The starting design was a helical minibinder of 92 residues, and it had no dependable predicted position on its target, the eukaryotic large ribosomal subunit protein eL30B.

Target sequence: MSAAPTTAPVAAVSKKGKKSGDTINSKLALTMKSGKYVLGYKSTLKTLRSGKAKLILIAANAPPLRKSELEYYAMLSRCSVHHYSGNNIDLGTACGKLFRVGVLAVIDAGDSDILAA

Starting binder sequence: SLLEERLEFVRFAFEVMEYARELVQEMYREYPDDPVLRELFRRQDEAFRELRRRVREFERTLSDESYRRFLRAYEELKRINERILEELRKRQ

Predicted complex (target, then binder):
Amino acid sequence: MSAAPTTAPVAAVSKKGKKSGDTINSKLALTMKSGKYVLGYKSTLKTLRSGKAKLILIAANAPPLRKSELEYYAMLSRCSVHHYSGNNIDLGTACGKLFRVGVLAVIDAGDSDILAA
Amino acid sequence: SLLEERLEFVRFAFEVMEYARELVQEMYREYPDDPVLRELFRRQDEAFRELRRRVREFERTLSDESYRRFLRAYEELKRINERILEELRKRQ
Repeated sequence: MSAAPTTAPVAAVSKKGKKSGDTINSKLALTMKSGKYVLGYKSTLKTLRSGKAKLILIAANAPPLRKSELEYYAMLSRCSVHHYSGNNIDLGTACGKLFRVGVLAVIDAGDSDILAA
Repeated sequence: SLLEERLEFVRFAFEVMEYARELVQEMYREYPDDPVLRELFRRQDEAFRELRRRVREFERTLSDESYRRFLRAYEELKRINERILEELRKRQ
């Protein structure tokens, strides 16, 4: 069951197909390595209220009130919102974390073009 | 120019508050007999109408004074919306 030399060396062989979010996952991974961010609801709200957030990503299974509140604060601070297609497990994995992530804020994209329209 | 930036912001702010009104109204339907939320929604409705008046006033007069009145109305409505969201969290 070894991943033959990870899919990166033979990139053309990924047979999982194109899942929704594949491009966003790559951009997110680069931000995690080279940018600035916060993870979690409380930290994201704080970052939104201070005006530092440029983009937030909200997992598909976020509770409706929490999602609405985050959207409201994002609109107030002119912060972009990405409704991530996966659940909080998927988003956590996309961030390179071993825990669930329901929402995160990007403060600085780093080398990523995740903030590009 | 400063005037163009202010007009853009005023229109943006009104759009945001229209959206906020729709969002919180949807949430309120889940708690129809809650006197705290009912009072807050009444205050929100009044504050939203005041914001609309200040937006119209600024668009007509374009003065610093009318802009400051708009900003005060905008900040008041933000405060009420934050209180509504806070109260809704207690019930979730």

All structures and outcomes described here were computed from models of the interface, not measured. In each round, one or two swaps were made in the template, meaning the best design so far, and the variant replaced it only if it ranked higher.

## Round 1: E82T/L88K

Glu82 and Leu88, both in the binder's third helix, became threonine and lysine. With the template unplaced, neither had known partners. What E82T/L88K produced was weaker predicted binding. The variant could not be placed reliably either, so no contact explained the result, and the starting design remained the template.

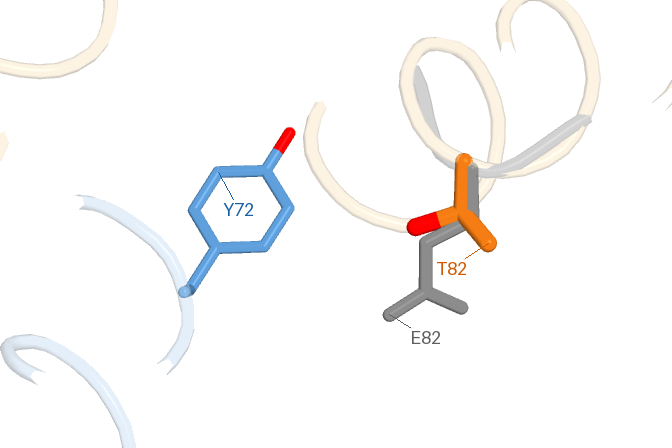
E82T near target Tyr72, with the old binder laid onto the new pose; in the close-ups, the old side chain is gray, the new one orange and target residues blue. Here and below, any dashes link polar atoms that lie close in one sampled model; a bond that most other predictions lack is treated as absent in the text.

## Round 2: R89K

Arg89, a third-helix binder residue with no assignable contacts, became lysine, keeping its positive charge. Incorporating R89K reduced the computed affinity. There was still no trustworthy arrangement from which to read a cause, and the swap was dropped.

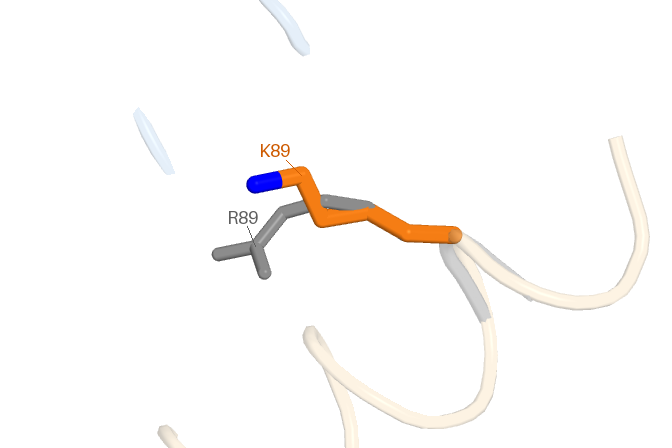
R89K, with the old binder laid onto the new pose and no target residue near enough to draw.

## Round 3: V24F

In the binder's first helix, Val24, also without known partners, became phenylalanine. According to the prediction, the V24F variant bound far better than the template. The binder now took up a well-defined position, with Phe24 resting against target Tyr72. The large aromatic ring probably reached a surface that the short valine could not, giving the helix an anchor. This variant became the template.

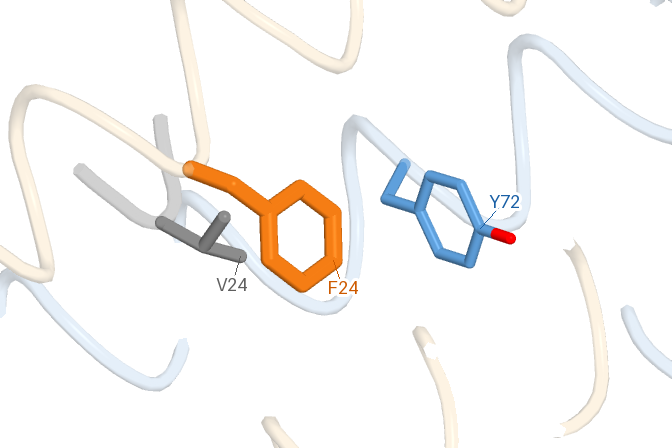
V24F beside target Tyr72.

## Round 4: A20V

Binder Ala20, one helical turn from Phe24, also lay against target Tyr72 and was changed to valine. In the model, A20V produced weaker binding. Val20 still touched that tyrosine, but the hydrogen bond from binder Asn81 to the same residue disappeared. The branched side chain may have crowded the ring and disturbed its alignment with the third helix. Alanine was retained.

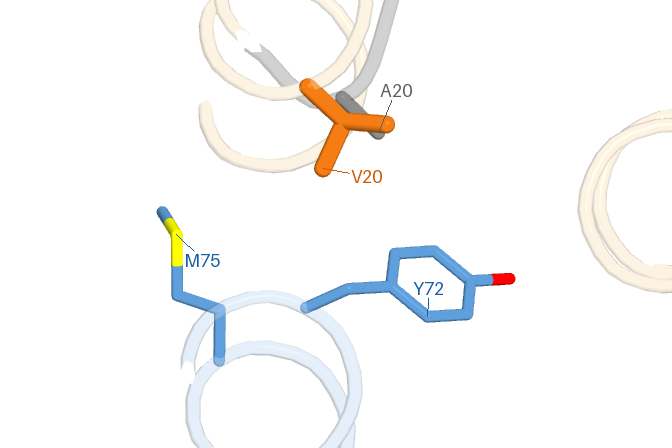
A20V with target Tyr72 and Met75.

## Round 5: L85E/R89I

In the binder's third helix, Leu85 became glutamate and Arg89 isoleucine. The leucine had nestled among target Glu69, Tyr72 and Tyr73, while the arginine had formed a salt bridge with target Glu69 and sat near the like charge of target Arg49. Incorporating L85E/R89I sharply reduced the predicted affinity.

The variant had no reliable placement and was discarded. Putting an acid beside target Glu69 while removing that residue's positive partner was plausibly unfavorable, although this round could not divide the cost between the swaps.

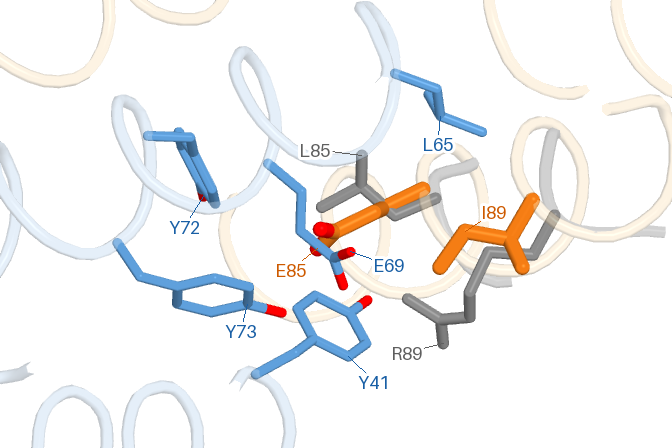
L85E/R89I laid onto the earlier pose, with target Tyr41, Leu65, Glu69, Tyr72 and Tyr73.

## Round 6: E82R

Binder Glu82, which formed a salt bridge with target Arg49, had its charge reversed. According to the prediction, the E82R variant bound about as well as the template. Arg82 now stood near target Arg49, so an attraction had given way to a pair of like charges at little apparent cost. The bridge probably contributed little, as is common when water can screen the charges. The template was unchanged.

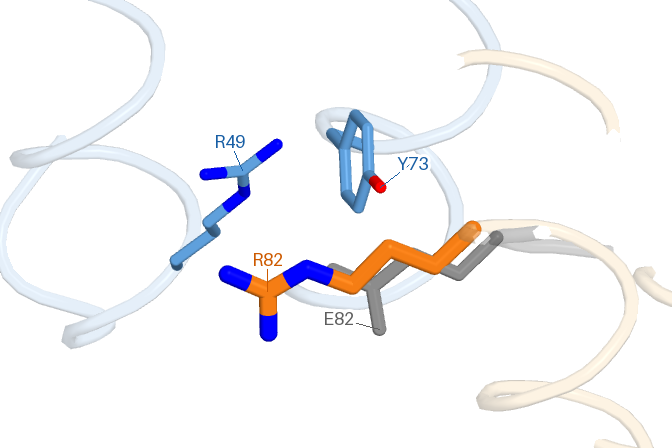
E82R with target Arg49 and Tyr73.

## Round 7: V16F/F24A

Along the binder's first helix, Val16, which touched target Met75, became phenylalanine, and Phe24, which touched target Tyr72, became alanine. What the pair produced was far weaker modelled binding. The binder no longer settled in a clear position, and neither swap was kept. A ring two turns away apparently could not stand in for Phe24, though crowding at position 16 may also have contributed.

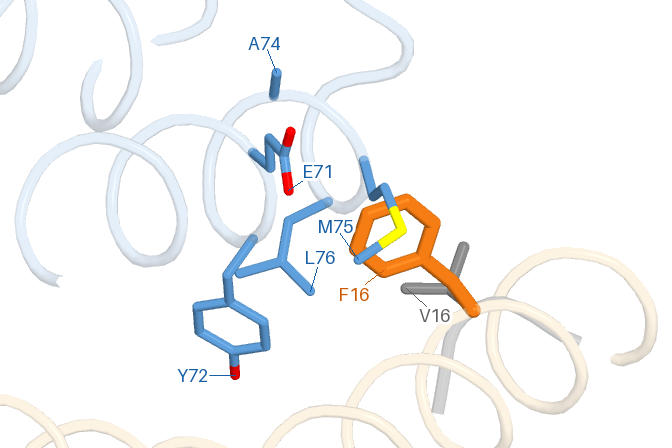
V16F laid onto the earlier pose, with target Glu71, Tyr72, Ala74, Met75 and Leu76.

## Round 8: Y19Q/F24K

Two aromatic residues of the binder's first helix were exchanged for polar ones. Tyr19, lying against target Met75, became glutamine, and Phe24, against target Tyr72, became lysine. Incorporating Y19Q/F24K greatly lowered the expected affinity. No credible arrangement remained, and the template stood. Both swaps removed broad packing surfaces, a likely cause, but their separate effects were unresolved.

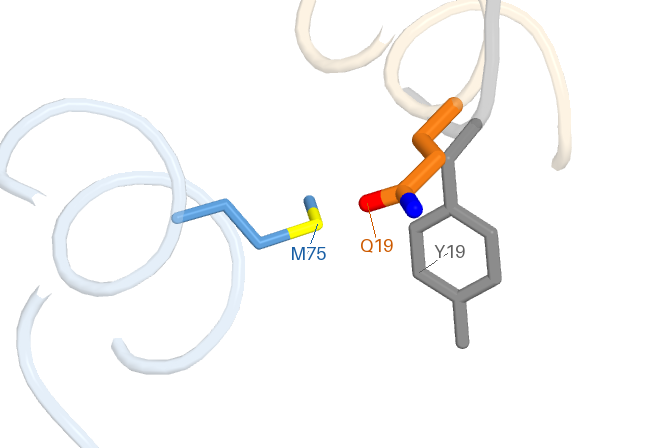
Y19Q laid onto the earlier pose, beside target Met75.

## Round 9: F12N/E82Y

Phe12, in the binder's first helix, leaned on Arg78 in a target loop and became asparagine. Binder Glu82, the partner of target Arg49, became tyrosine. The F12N/E82Y variant was predicted to bind far worse than the template. Its position was uncertain, and it was set aside. Since position 82 had tolerated arginine, the loss of Phe12 was a reasonable suspect, but a bulky tyrosine could have brought problems of its own.

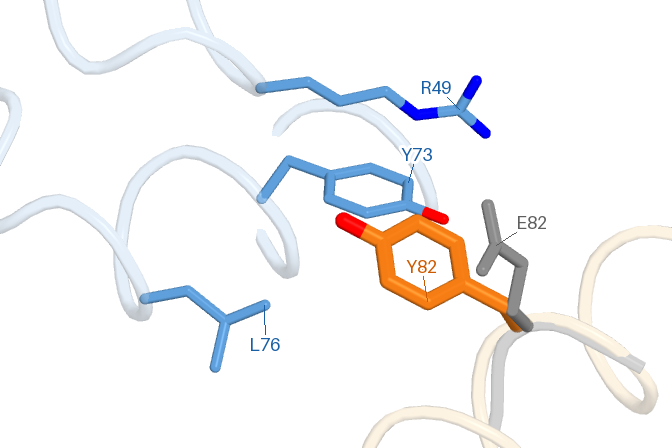
E82Y laid onto the earlier pose, with target Arg49, Tyr73 and Leu76.

## Round 10: R89K

Binder Arg89 was again changed to lysine, this time in a template where it bridged to target Glu69 and lay close to target Arg49. What R89K produced here was tighter predicted binding.

Lys89 kept the salt bridge, gained a hydrogen bond to target Tyr41 and no longer sat close to target Arg49. Its compact charged tip probably suited the site better than arginine's broad guanidinium group. The same swap had ranked worse in round 2, which suggested that its benefit depended on a binder already seated by Phe24. The variant became the template.

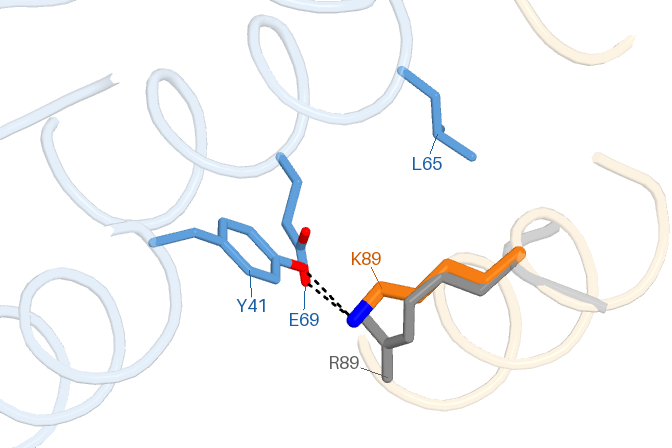
R89K with target Tyr41, Leu65 and Glu69.

## Round 11: F24M

Binder Phe24, in contact with target Tyr72, became methionine, which is also hydrophobic but is flexible and has no ring. Incorporating F24M cut the computed affinity steeply. Met24 still met the tyrosine, and binder Lys89 even gained packing against target Glu69, so the contacts alone did not explain the loss. A flat, rigid ring presumably fitted the tyrosine better than a mobile chain did. Phe24 stayed.

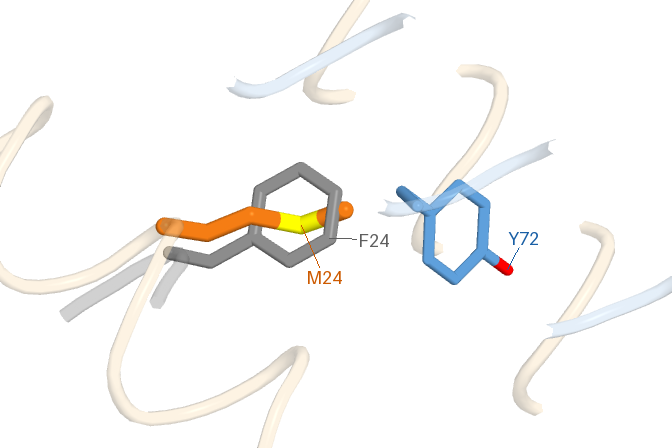
F24M beside target Tyr72.

## Round 12: L88F

Leu88, in the binder's third helix, rested on target Leu65 and was enlarged to phenylalanine. According to the prediction, the L88F variant bound worse than the template. Phe88 touched the same leucine and found no new partner. The contacts gave no clear cause, although the ring may have fitted this aliphatic patch less neatly. Leucine was kept.

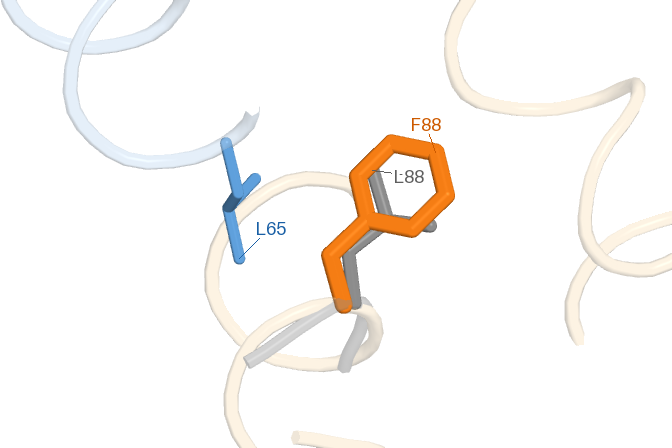
L88F beside target Leu65.

## Round 13: F24A

Binder Phe24, the neighbor of target Tyr72, was trimmed to alanine with no accompanying swap. The modelled result of F24A was far weaker binding. The binder lost its defined position, and the swap was rejected. Removing the ring was thus enough to produce a loss like that of round 7. Together with the valine and methionine variants, this suggested that position 24 needed both reach and aromatic shape.

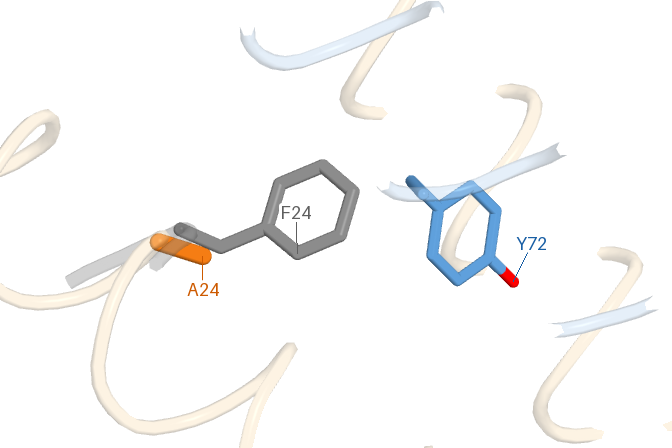
F24A laid onto the earlier pose, beside target Tyr72.

## Round 14: F12E

Binder Phe12, which lay against target Arg78, became glutamate, opposite in charge to that arginine. Incorporating F12E reduced the predicted affinity. Glu12 stayed in contact with the arginine and added a salt bridge to it, yet the template kept its place. The ion pair probably did not repay the loss of the ring's broad surface and the cost of stripping water from a carboxylate.

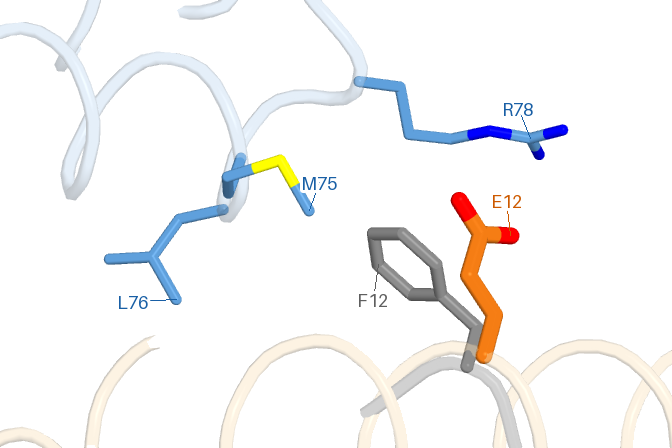
F12E with target Met75, Leu76 and Arg78.

## Round 15: F12E/L85R

Binder Phe12, next to target Arg78, again became glutamate, while binder Leu85, set among target Glu69, Tyr72 and Tyr73, became arginine. By the prediction, this variant bound far worse than the template. It could not be positioned with confidence and was dropped. Because F12E alone had cost less, the further loss pointed to L85R, whose long, charged side chain likely fitted poorly against the two tyrosines.

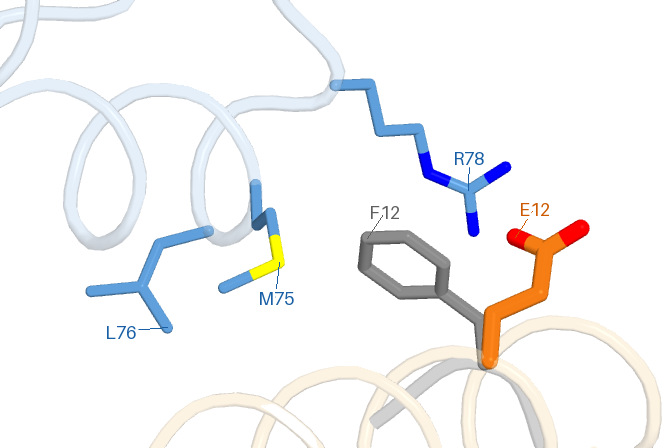
F12E laid onto the earlier pose, with target Met75, Leu76 and Arg78.

## Round 16: L85E

Binder Leu85, with the same three target partners, was changed on its own to glutamate. What L85E produced was much weaker computed binding. The complex again lacked a dependable geometry, and leucine was retained. Charges of both signs had now fared badly here, so repulsion from target Glu69 was unlikely to be the whole explanation. Loss of hydrophobic packing fitted every variant at this position, including that of round 5.

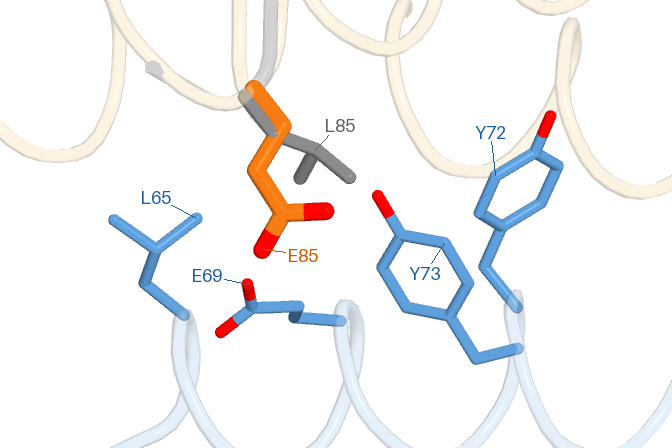
L85E laid onto the earlier pose, with target Leu65, Glu69, Tyr72 and Tyr73.

## Round 17: M27L/E82D

Met27, in the binder's first helix, touched target Leu65 and Ser68 and became leucine. Binder Glu82, paired with target Arg49, was shortened to aspartate. Incorporating M27L/E82D boosted the predicted affinity, and the variant became the template.

Leu27 kept both of methionine's partners, while Asp82 traded the salt bridge for a hydrogen bond to target Tyr73. The less flexible leucine may have been cheaper to hold in place, and round 6 had suggested that the bridge was dispensable. Neither swap was tried alone, so the gain belonged to the pair.

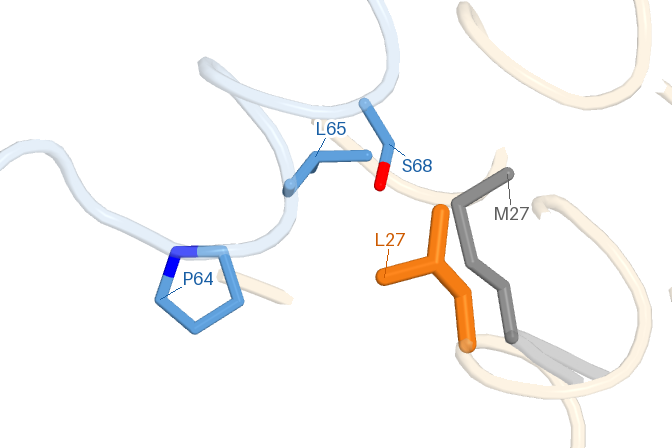
M27L with target Pro64, Leu65 and Ser68.

## Round 18: L27V

Binder Leu27, spanning target Leu65 and Ser68, became the smaller valine. According to the prediction, the L27V variant bound worse than the template. Val27 still reached the leucine but no longer met the serine, which suggested that it was too short for the site. Valine's lower preference for helices may have added to the cost. The swap was not kept.

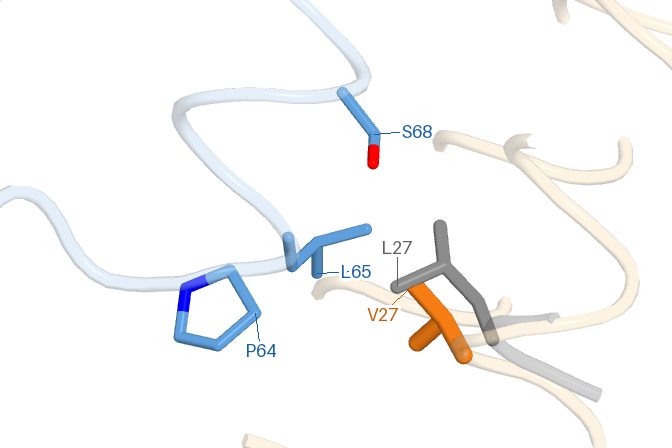
L27V with target Pro64, Leu65 and Ser68.

## The resulting design

The best design overall was that of round 17. It carried V24F/M27L/E82D/R89K, ranked far above the start and had a confidently predicted interface.

Final binder sequence: SLLEERLEFVRFAFEVMEYARELFQELYREYPDDPVLRELFRRQDEAFRELRRRVREFERTLSDESYRRFLRAYEELKRINDRILEELKKRQ

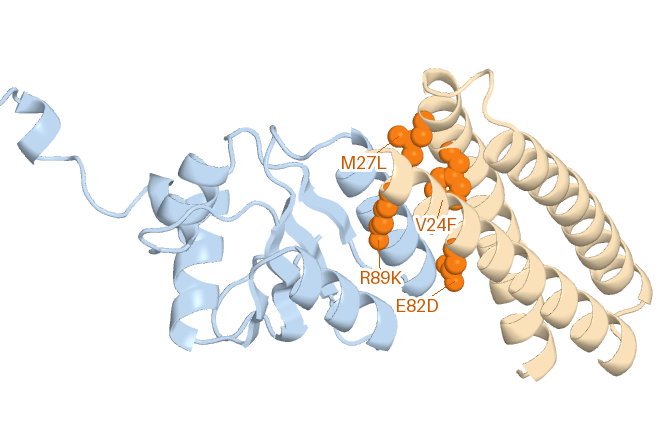
The whole final complex, with the target pale blue, the binder pale orange and the side chains that differ from the start as orange spheres.

The predictions favored a binder whose first and third helices met around target Tyr72. That residue was best served by an aromatic ring at binder position 24, a small alanine at 20 and a hydrophobic leucine at 85, with binder Asn81 supplying a hydrogen bond. Leucines at binder positions 27 and 88 suited target Leu65, and phenylalanine at 12 suited target Arg78. Binder Val16 and Tyr19 covered target Met75, although neither was varied alone.

Among the polar positions, the models preferred lysine at binder position 89, reaching target Tyr41 and Glu69 once the binder was seated. Binder position 82 tolerated either charge, and in the best design held an aspartate bonded to target Tyr73. The changes to avoid in the binder, as predicted, were above all losing the ring at 24 or placing a charge at 85, followed by adding bulk at 20 or 88, shortening 27, and trading the ring at 12 for a salt bridge.